Designing a minibinder for a DinB-like protein

The target is a DinB-like domain-containing protein from Mongoliitalea.

Target sequence: MNASMMPSTGEYHPYYQSYLENIAEKDVHALIVDQIEEVRSIFKDKHEAWAETPYAVGKWTPKELLAHITDTDRVMAFRAFCFARGEEASLPGFDQDVYIANGQFNQFSIESLIEDFAANRKAIAALLQTITQEQFLLTGTANDNKVSVRALIAIIPGHAAHHLTILRERYH

Starting minibinder: MTREEKVREFLKANYKKLSLAESIELLEGLDEELQEVVYATVAEIVREEDPDFQSAEGSGIDIAALVEYIQA

Co-folded model of the target and the binder:
Amino acid sequence: MNASMMPSTGEYHPYYQSYLENIAEKDVHALIVDQIEEVRSIFKDKHEAWAETPYAVGKWTPKELLAHITDTDRVMAFRAFCFARGEEASLPGFDQDVYIANGQFNQFSIESLIEDFAANRKAIAALLQTITQEQFLLTGTANDNKVSVRALIAIIPGHAAHHLTILRERYH
Amino acid sequence: MTREEKVREFLKANYKKLSLAESIELLEGLDEELQEVVYATVAEIVREEDPDFQSAEGSGIDIAALVEYIQA
């Protein structure tokens, strides 16, 4: 595959620009898999209690933050494959605060949440092997905004990179 | 004031008041130079937002209001 996986401006809402800059000059395909070990490293030797403690009042716990990354990966991958298949319907947004509140993720082990994240990232990597260069450039409408397939895919590791930085720097 | 200065001023003054309300189609109506300024300025704002900015769907930029301000 010789086409760039980094989208051009105009392929996504400006809100996502900072996420895409987190992975500038990096290989999107490689990051999708490489971030699995990055997540494992962050949680290595952490107690469950640490993973259930926010760094400040009103913030998510490390478990909830990891689950949010996984939720976002699922939504973006769903949009990406739908648009690669020529989906013409406008796809909805999601309310991440409601998802975390209802997900009750603190009751699950670190290991279970990492395995969910990792399995989903491996599935995304496999999906990408079935999308053509031309299909990566297809667009659709999600959360009332036009977005390309390759933009959605690049947002996956870019969004995760943002939150993995927060995990390292704020959660001690 | 240049158009670039208008974009920066608007976004910095209104970023906490903005909602996700606009499609990329309206943004595409701006020339490429202005589009680049919008993207760069929004990226600066998002980076200056502290950890409270955890959203996957974005807190909005009212592109219609921005376009009106630039074209006024």

All structures and binding changes here are computer predictions, not laboratory measurements.

Candidate 1 makes L20I and E22R in the binder's second helix. Leu20 rests against target His13, while Glu22 grazes target Asp144 and Asn145. How does binding respond?

Prediction: Predicted binding is essentially unchanged, so the starting design stays. Ile20 only brushes target Asn143, and binder Glu57 loses its hydrogen bond to that residue. Arg22 remains peripheral, which may explain why the charge reversal is tolerated.

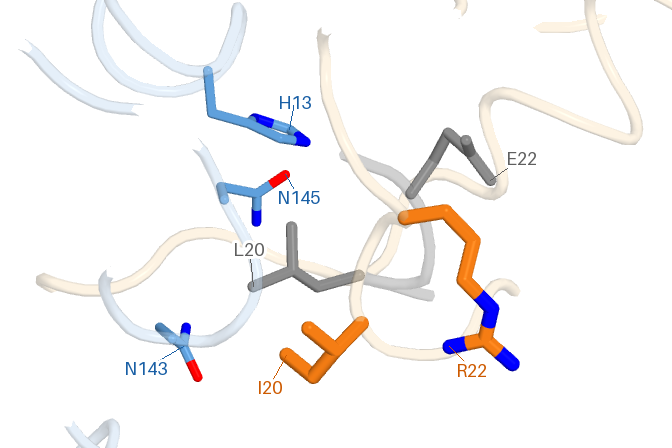
L20I and E22R near target His13, Asn143 and Asn145, with old side chains gray, new ones orange and target residues blue. In every panel, a dashed line is a polar contact in that particular model; the description keeps to bonds found in a majority of the models.

Candidate 2 combines R47T and S55Y. Arg47, in the third helix, touches target Ser18 and forms a salt bridge with Glu21. Ser55, in the following loop, hydrogen-bonds through its backbone to target Tyr15 and Tyr19. What happens?

Prediction: The pair is expected to reduce affinity, and no reliable binding arrangement emerges. Threonine cannot make a salt bridge, a plausible cost, though either mutation could be responsible.

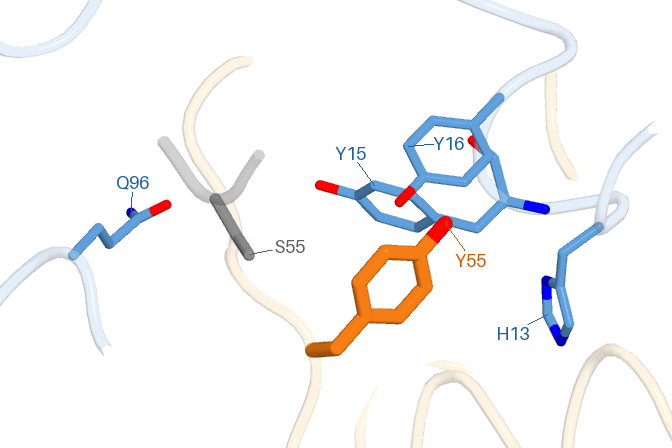
S55Y overlaid on the earlier pose, with target His13, Tyr15, Tyr16 and Gln96.

Candidate 3 tries V38A and D52F. Val38, in the third helix, lies against target Pro14, and loop residue Asp52 pairs with target Lys59. What is the effect?

Prediction: Predicted binding is reduced, and the binder's placement is uncertain. Alanine offers the proline less nonpolar surface and phenylalanine cannot complement lysine's charge, so both may contribute.

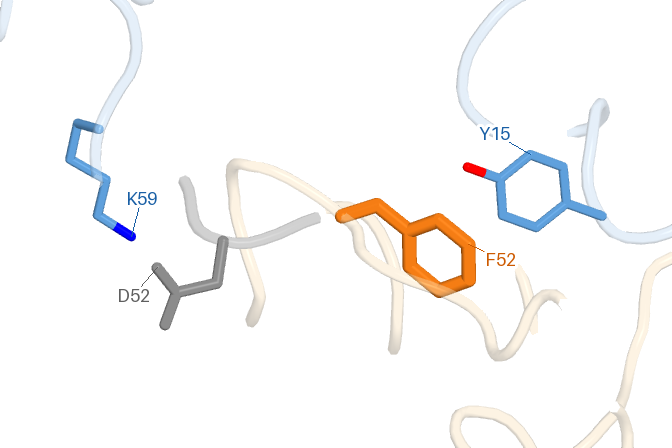
D52F overlaid on the earlier pose, with target Tyr15 and Lys59.

Candidate 4 introduces L27H and P51E. Leu27, in the second helix, contacts target Pro14, while loop residue Pro51 sits against target Tyr55 and Arg170. How does it compare?

Prediction: Predicted binding is greatly improved, making this the best design so far. The binder shifts position. His27 still meets Pro14, while Glu51 lies against target Trp60 and hydrogen-bonds to its backbone. Binder Ser23 gains a hydrogen bond to target His13, though binder Gln54 loses backbone bonds to target His68 and Gln96. Glutamate's reach and hydrogen-bond acceptors may provide a new anchor, but neither mutation is tested alone.

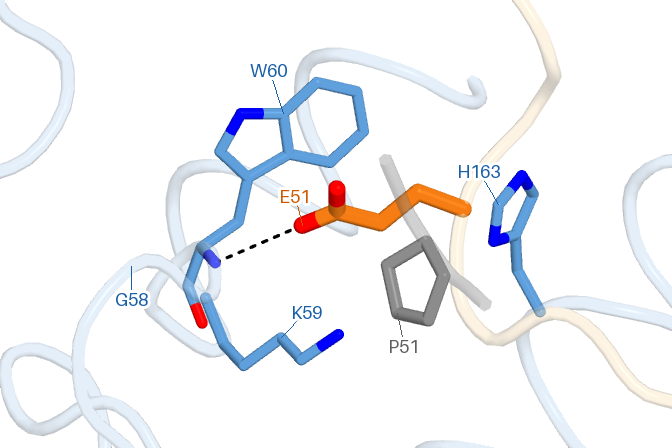
P51E with the old binder overlaid on the new pose, beside target Gly58, Lys59, Trp60 and His163.

Candidate 5 adds I24Q and R47N. Ile24, in the second helix, now leans on target Asn145, and Arg47 still engages target Ser18 and Glu21. What follows?

Prediction: These mutations are expected to reduce affinity and are dropped. Both new side chains only skim the target, the salt bridge disappears, and binder Glu51 no longer rests on target Trp60. Neutral amides probably replace neither isoleucine's packing nor arginine's charge.

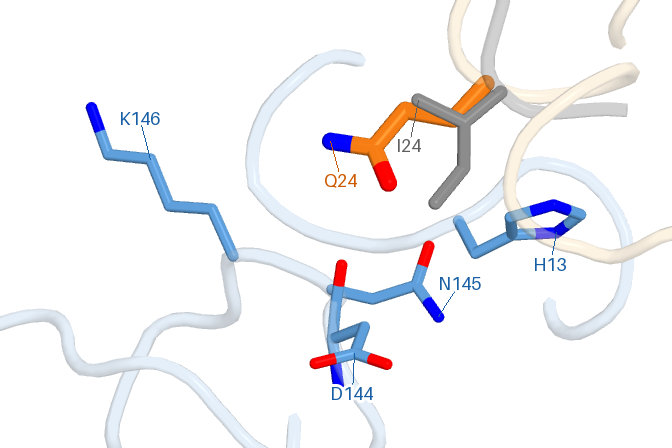
I24Q beside target His13, Asp144, Asn145 and Lys146.

Candidate 6 makes L18M, in the loop before the second helix, and E36D, in the third helix. Neither original residue consistently touches the target. What is the result?

Prediction: Predicted binding is improved, and both mutations join the best design so far. Neither new residue makes a lasting contact, and binder His27 loses touch with target Pro14, so the contacts do not explain the gain.

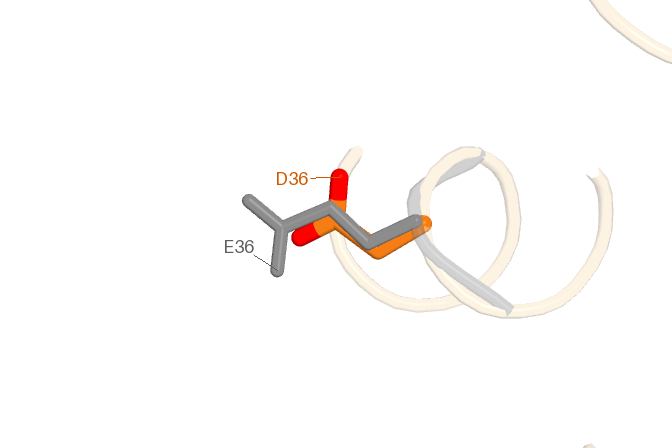
E36D, with no target residue close enough to draw.

Candidate 7 pairs Y39L with E51P. Tyr39, in the third helix, touches target Thr9, Tyr12, Pro14 and Gln17 and hydrogen-bonds to the backbone of Gly10 and Tyr12. Glu51 lies against target Lys59 and Trp60, bonding to the latter's backbone. How does it fare?

Prediction: Predicted binding is sharply reduced, with no dependable pose. Neither new side chain can form hydrogen bonds, so two anchors may be lost together.

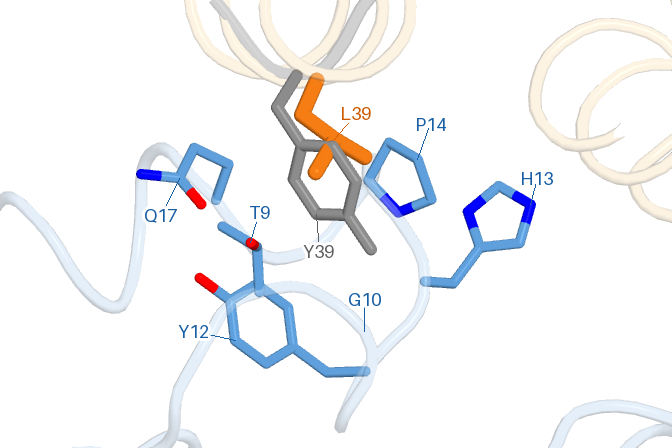
Y39L overlaid on the earlier pose, with target Thr9, Gly10, Tyr12, His13, Pro14 and Gln17.

Candidate 8 carries L26E and E51L. Leu26, in the second helix, has no regular target contact, while Glu51 engages target Lys59 and Trp60. What changes?

Prediction: This pair is expected to reduce affinity greatly. The binder repositions, and Leu51 merely grazes target Tyr15. New salt bridges link binder Glu26 to target Lys146 and binder Glu57 to target Arg79, but apparently cannot make up for the lost Trp60 anchor and other contacts.

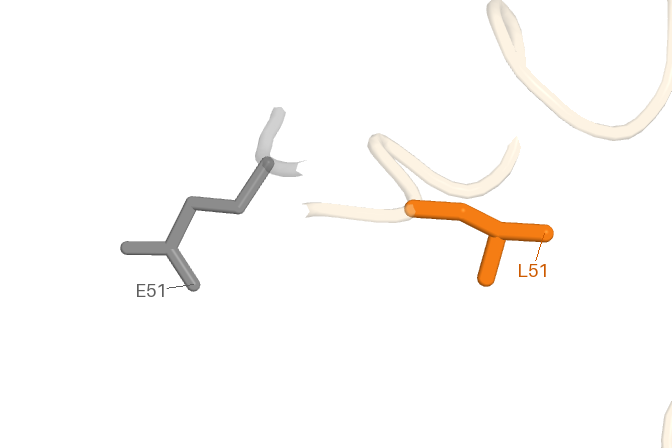
E51L with the old binder overlaid on the new pose and no target residue close enough to draw.

Candidate 9 alters the loop with E49G and D52N. Glu49's backbone bonds to target His162. Asp52 now hydrogen-bonds to target Tyr19, His68, His159 and His163 and also contacts Gln96. What is the outcome?

Prediction: Predicted binding is reduced. Gly49's backbone bonds to target Arg170 instead. Asn52 keeps a backbone bond to Gln96 and rests on target Trp60, but leaves the tyrosine and histidines. That cluster may need a charged carboxylate, although glycine could also loosen the loop.

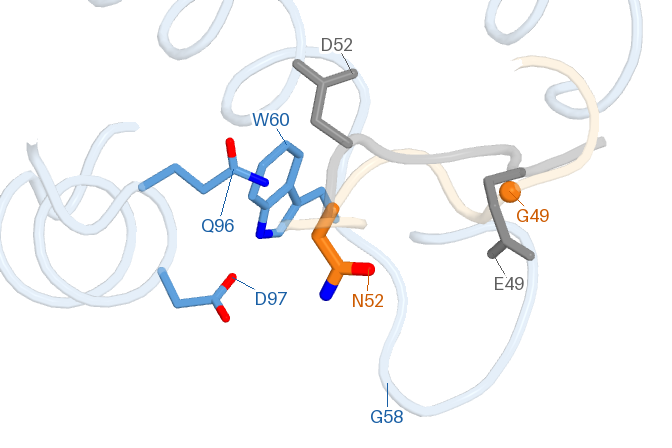
E49G and D52N with the old binder overlaid on the new pose, near target Gly58, Trp60, Gln96 and Asp97.

Candidate 10 uses E49D and E51S, at the loop positions that bond to target His162 and Trp60, respectively. How does binding compare?

Prediction: A large reduction in affinity is expected. Both new residues only brush the target near His162 and Ile166, and binder Asp52 loses its bond to target His163. Serine is probably too short to reach Trp60, while aspartate keeps the charge at 49 but not the backbone bond.

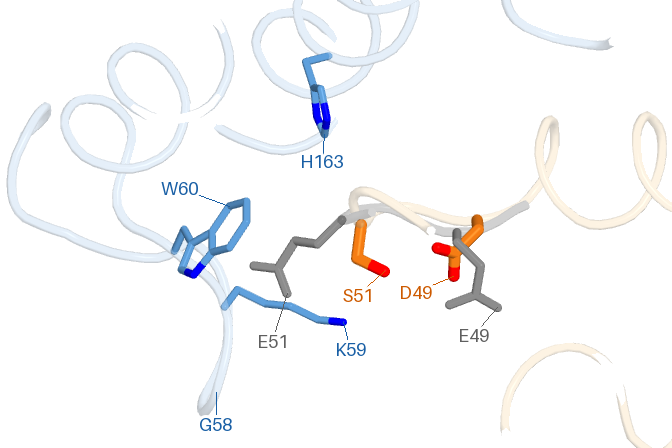
E49D and E51S near target Gly58, Lys59, Trp60 and His163.

Candidate 11 introduces V46N and F53R. Val46, in the third helix, sits against target Tyr15 and Tyr19. Loop residue Phe53 also lies on target Tyr15 and bonds to it through its own backbone. What happens?

Prediction: Predicted binding is much reduced. Asn46 hydrogen-bonds to the backbone of target Tyr15, but Arg53 scarcely meets that residue, and binder Glu51 lets go of target Trp60. The tyrosine ring likely prefers nonpolar neighbors.

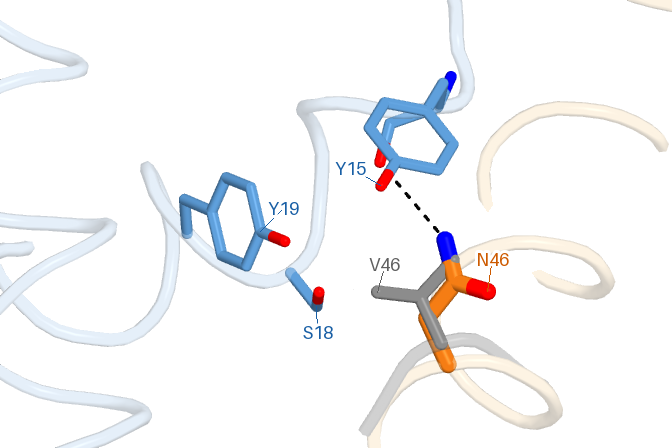
V46N beside target Tyr15, Ser18 and Tyr19.

Candidate 12 makes Y15D and A43S. The binder's own Tyr15, in its first helix, grazes target His13 and Tyr15. Ala43, in the third helix, fits against target Gln17 and Ser18. What is the effect?

Prediction: Affinity is expected to fall steeply, and the binder has no convincing placement. Serine may fit the close contact poorly, or losing the aromatic ring may unsettle the binder's fold, but the contacts do not settle the cause.

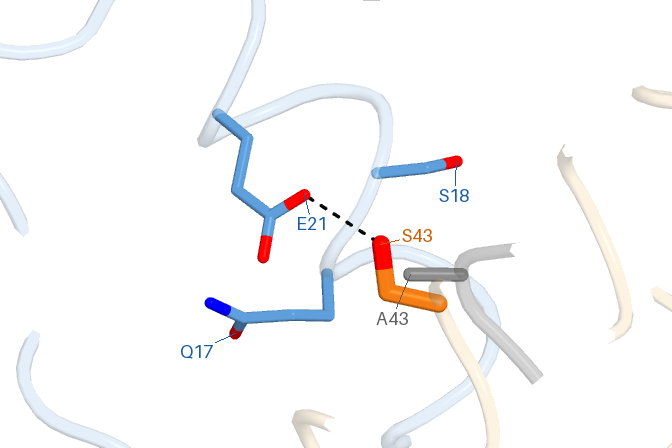
A43S beside target Gln17, Ser18 and Glu21.

Candidate 13 combines Y39R and E49A. Tyr39 nestles among target residues from Thr9 to Gln17, and Glu49's backbone bonds to target His162. How does it fare?

Prediction: Predicted binding is greatly reduced, and no trustworthy pose results. Like leucine, arginine probably cannot mimic tyrosine's flat ring and precisely placed hydroxyl, though E49A may share the responsibility.

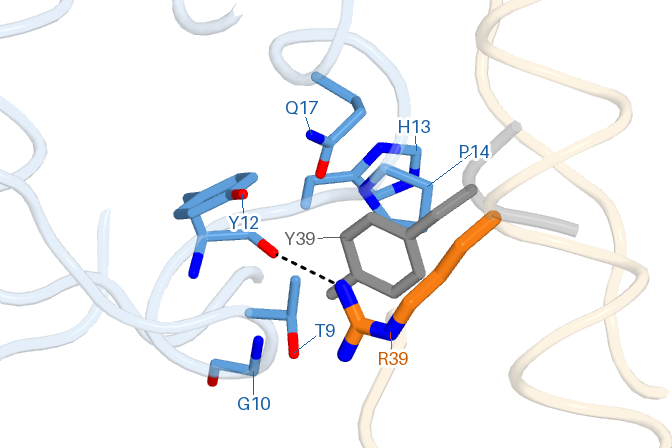
Y39R with target Thr9, Gly10, Tyr12, His13, Pro14 and Gln17.

Candidate 14 tries L20V and E49Y. Leu20 contacts target His13 and Asn143, while Glu49 holds its backbone bond to target His162. What follows?

Prediction: The mutations are expected to reduce affinity substantially. The binder shifts, Val20 makes only glancing contacts, and Tyr49 has no stable partner. Binder residues 54 to 56 gain backbone bonds, but binder Asp50 loses its bond to target Tyr55. Since isoleucine was tolerated at 20 in the starting design, a loop disturbed by Tyr49 is a tentative explanation.

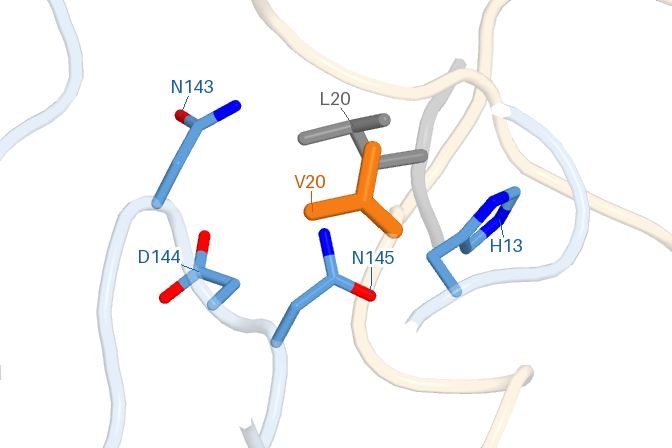
L20V near target His13, Asn143, Asp144 and Asn145.

Candidate 15 makes D31E, between the second and third helices, and S55F. In the best design so far, neither loop residue consistently contacts the target. What is the result?

Prediction: This pair is expected to enhance affinity and is kept. Glu31 stays clear of the interface, while Phe55 settles against target His13 and Tyr15 as binder Leu20 and Ile24 leave His13. Packing between rings plausibly helps, though it is not tested separately. The similar S55Y in candidate 2 came with R47T and an earlier pose, so context may matter.

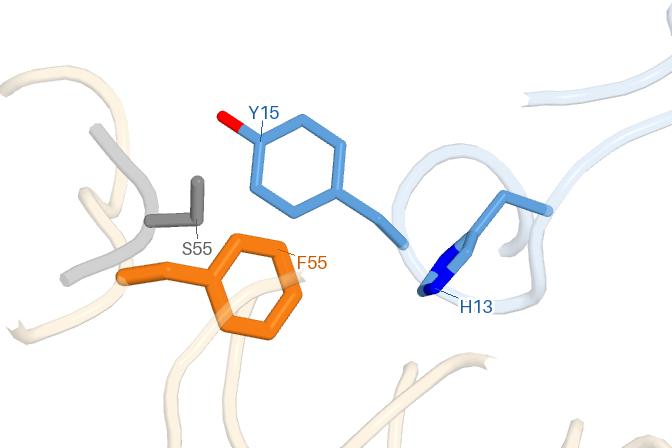
S55F beside target His13 and Tyr15.

Candidate 16 introduces F53M and F55G. Both loop phenylalanines lie against target Tyr15, and Phe55 also touches target His13. How does binding respond?

Prediction: Predicted binding is strongly reduced. Met53 preserves the packing and backbone bond to target Tyr15, whereas Gly55 makes no lasting contact. Losing the ring at 55, along with glycine's flexibility, is the likelier cause, though methionine may contribute.

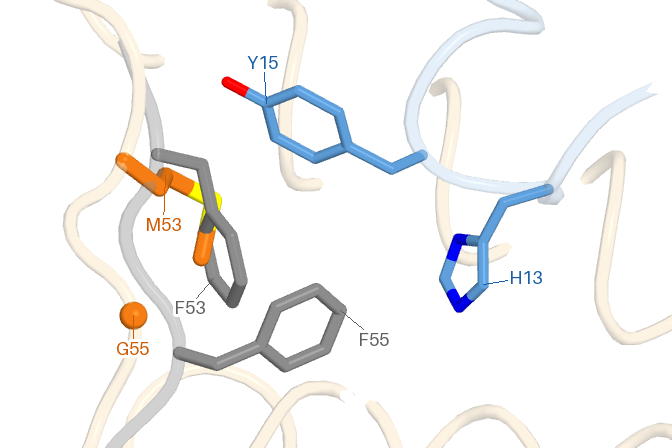
F53M and F55G beside target His13 and Tyr15.

The best design overall is candidate 15, carrying L18M, L27H, D31E, E36D, P51E and S55F. Its interface is modelled with confidence, and its predicted binding is greatly improved over the start.

Final sequence: MTREEKVREFLKANYKKMSLAESIELHEGLEEELQDVVYATVAEIVREEDEDFQFAEGSGIDIAALVEYIQA

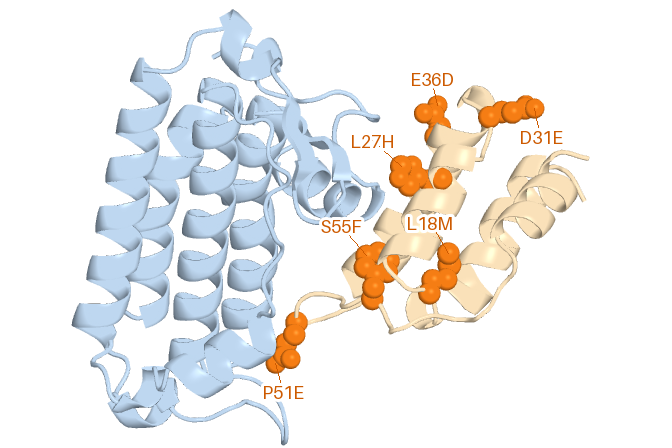
The final complex, with the target pale blue, the binder pale orange and side chains that differ from the start as orange spheres.

What does this target want from a binder? Because mutations came in pairs, individual preferences are inferences. In the third helix, the predictions favor Tyr39 for packing and hydrogen bonding around target Tyr12, compact nonpolar residues at 38, 42, 43 and 46 along target Pro14 to Ser18, and Arg47 opposite target Glu21. In the second helix, they favor keeping nonpolar Leu20 and Ile24 against target Asn143 to Asn145.

In the loop, they favor an acidic run: Glu49 with its backbone at target His162, Asp50 at target Tyr55 and Arg170, Glu51 at target Trp60, and Asp52 at target Tyr19 and the neighboring histidines. Phe53 and Phe55 then supply aromatic surfaces for target Tyr15. The predictions argue against shortening or neutralizing Glu49, Glu51 or Asp52, replacing Tyr39, removing the charge at 47, putting polar side chains at 46 and 53, or placing glycine at 55.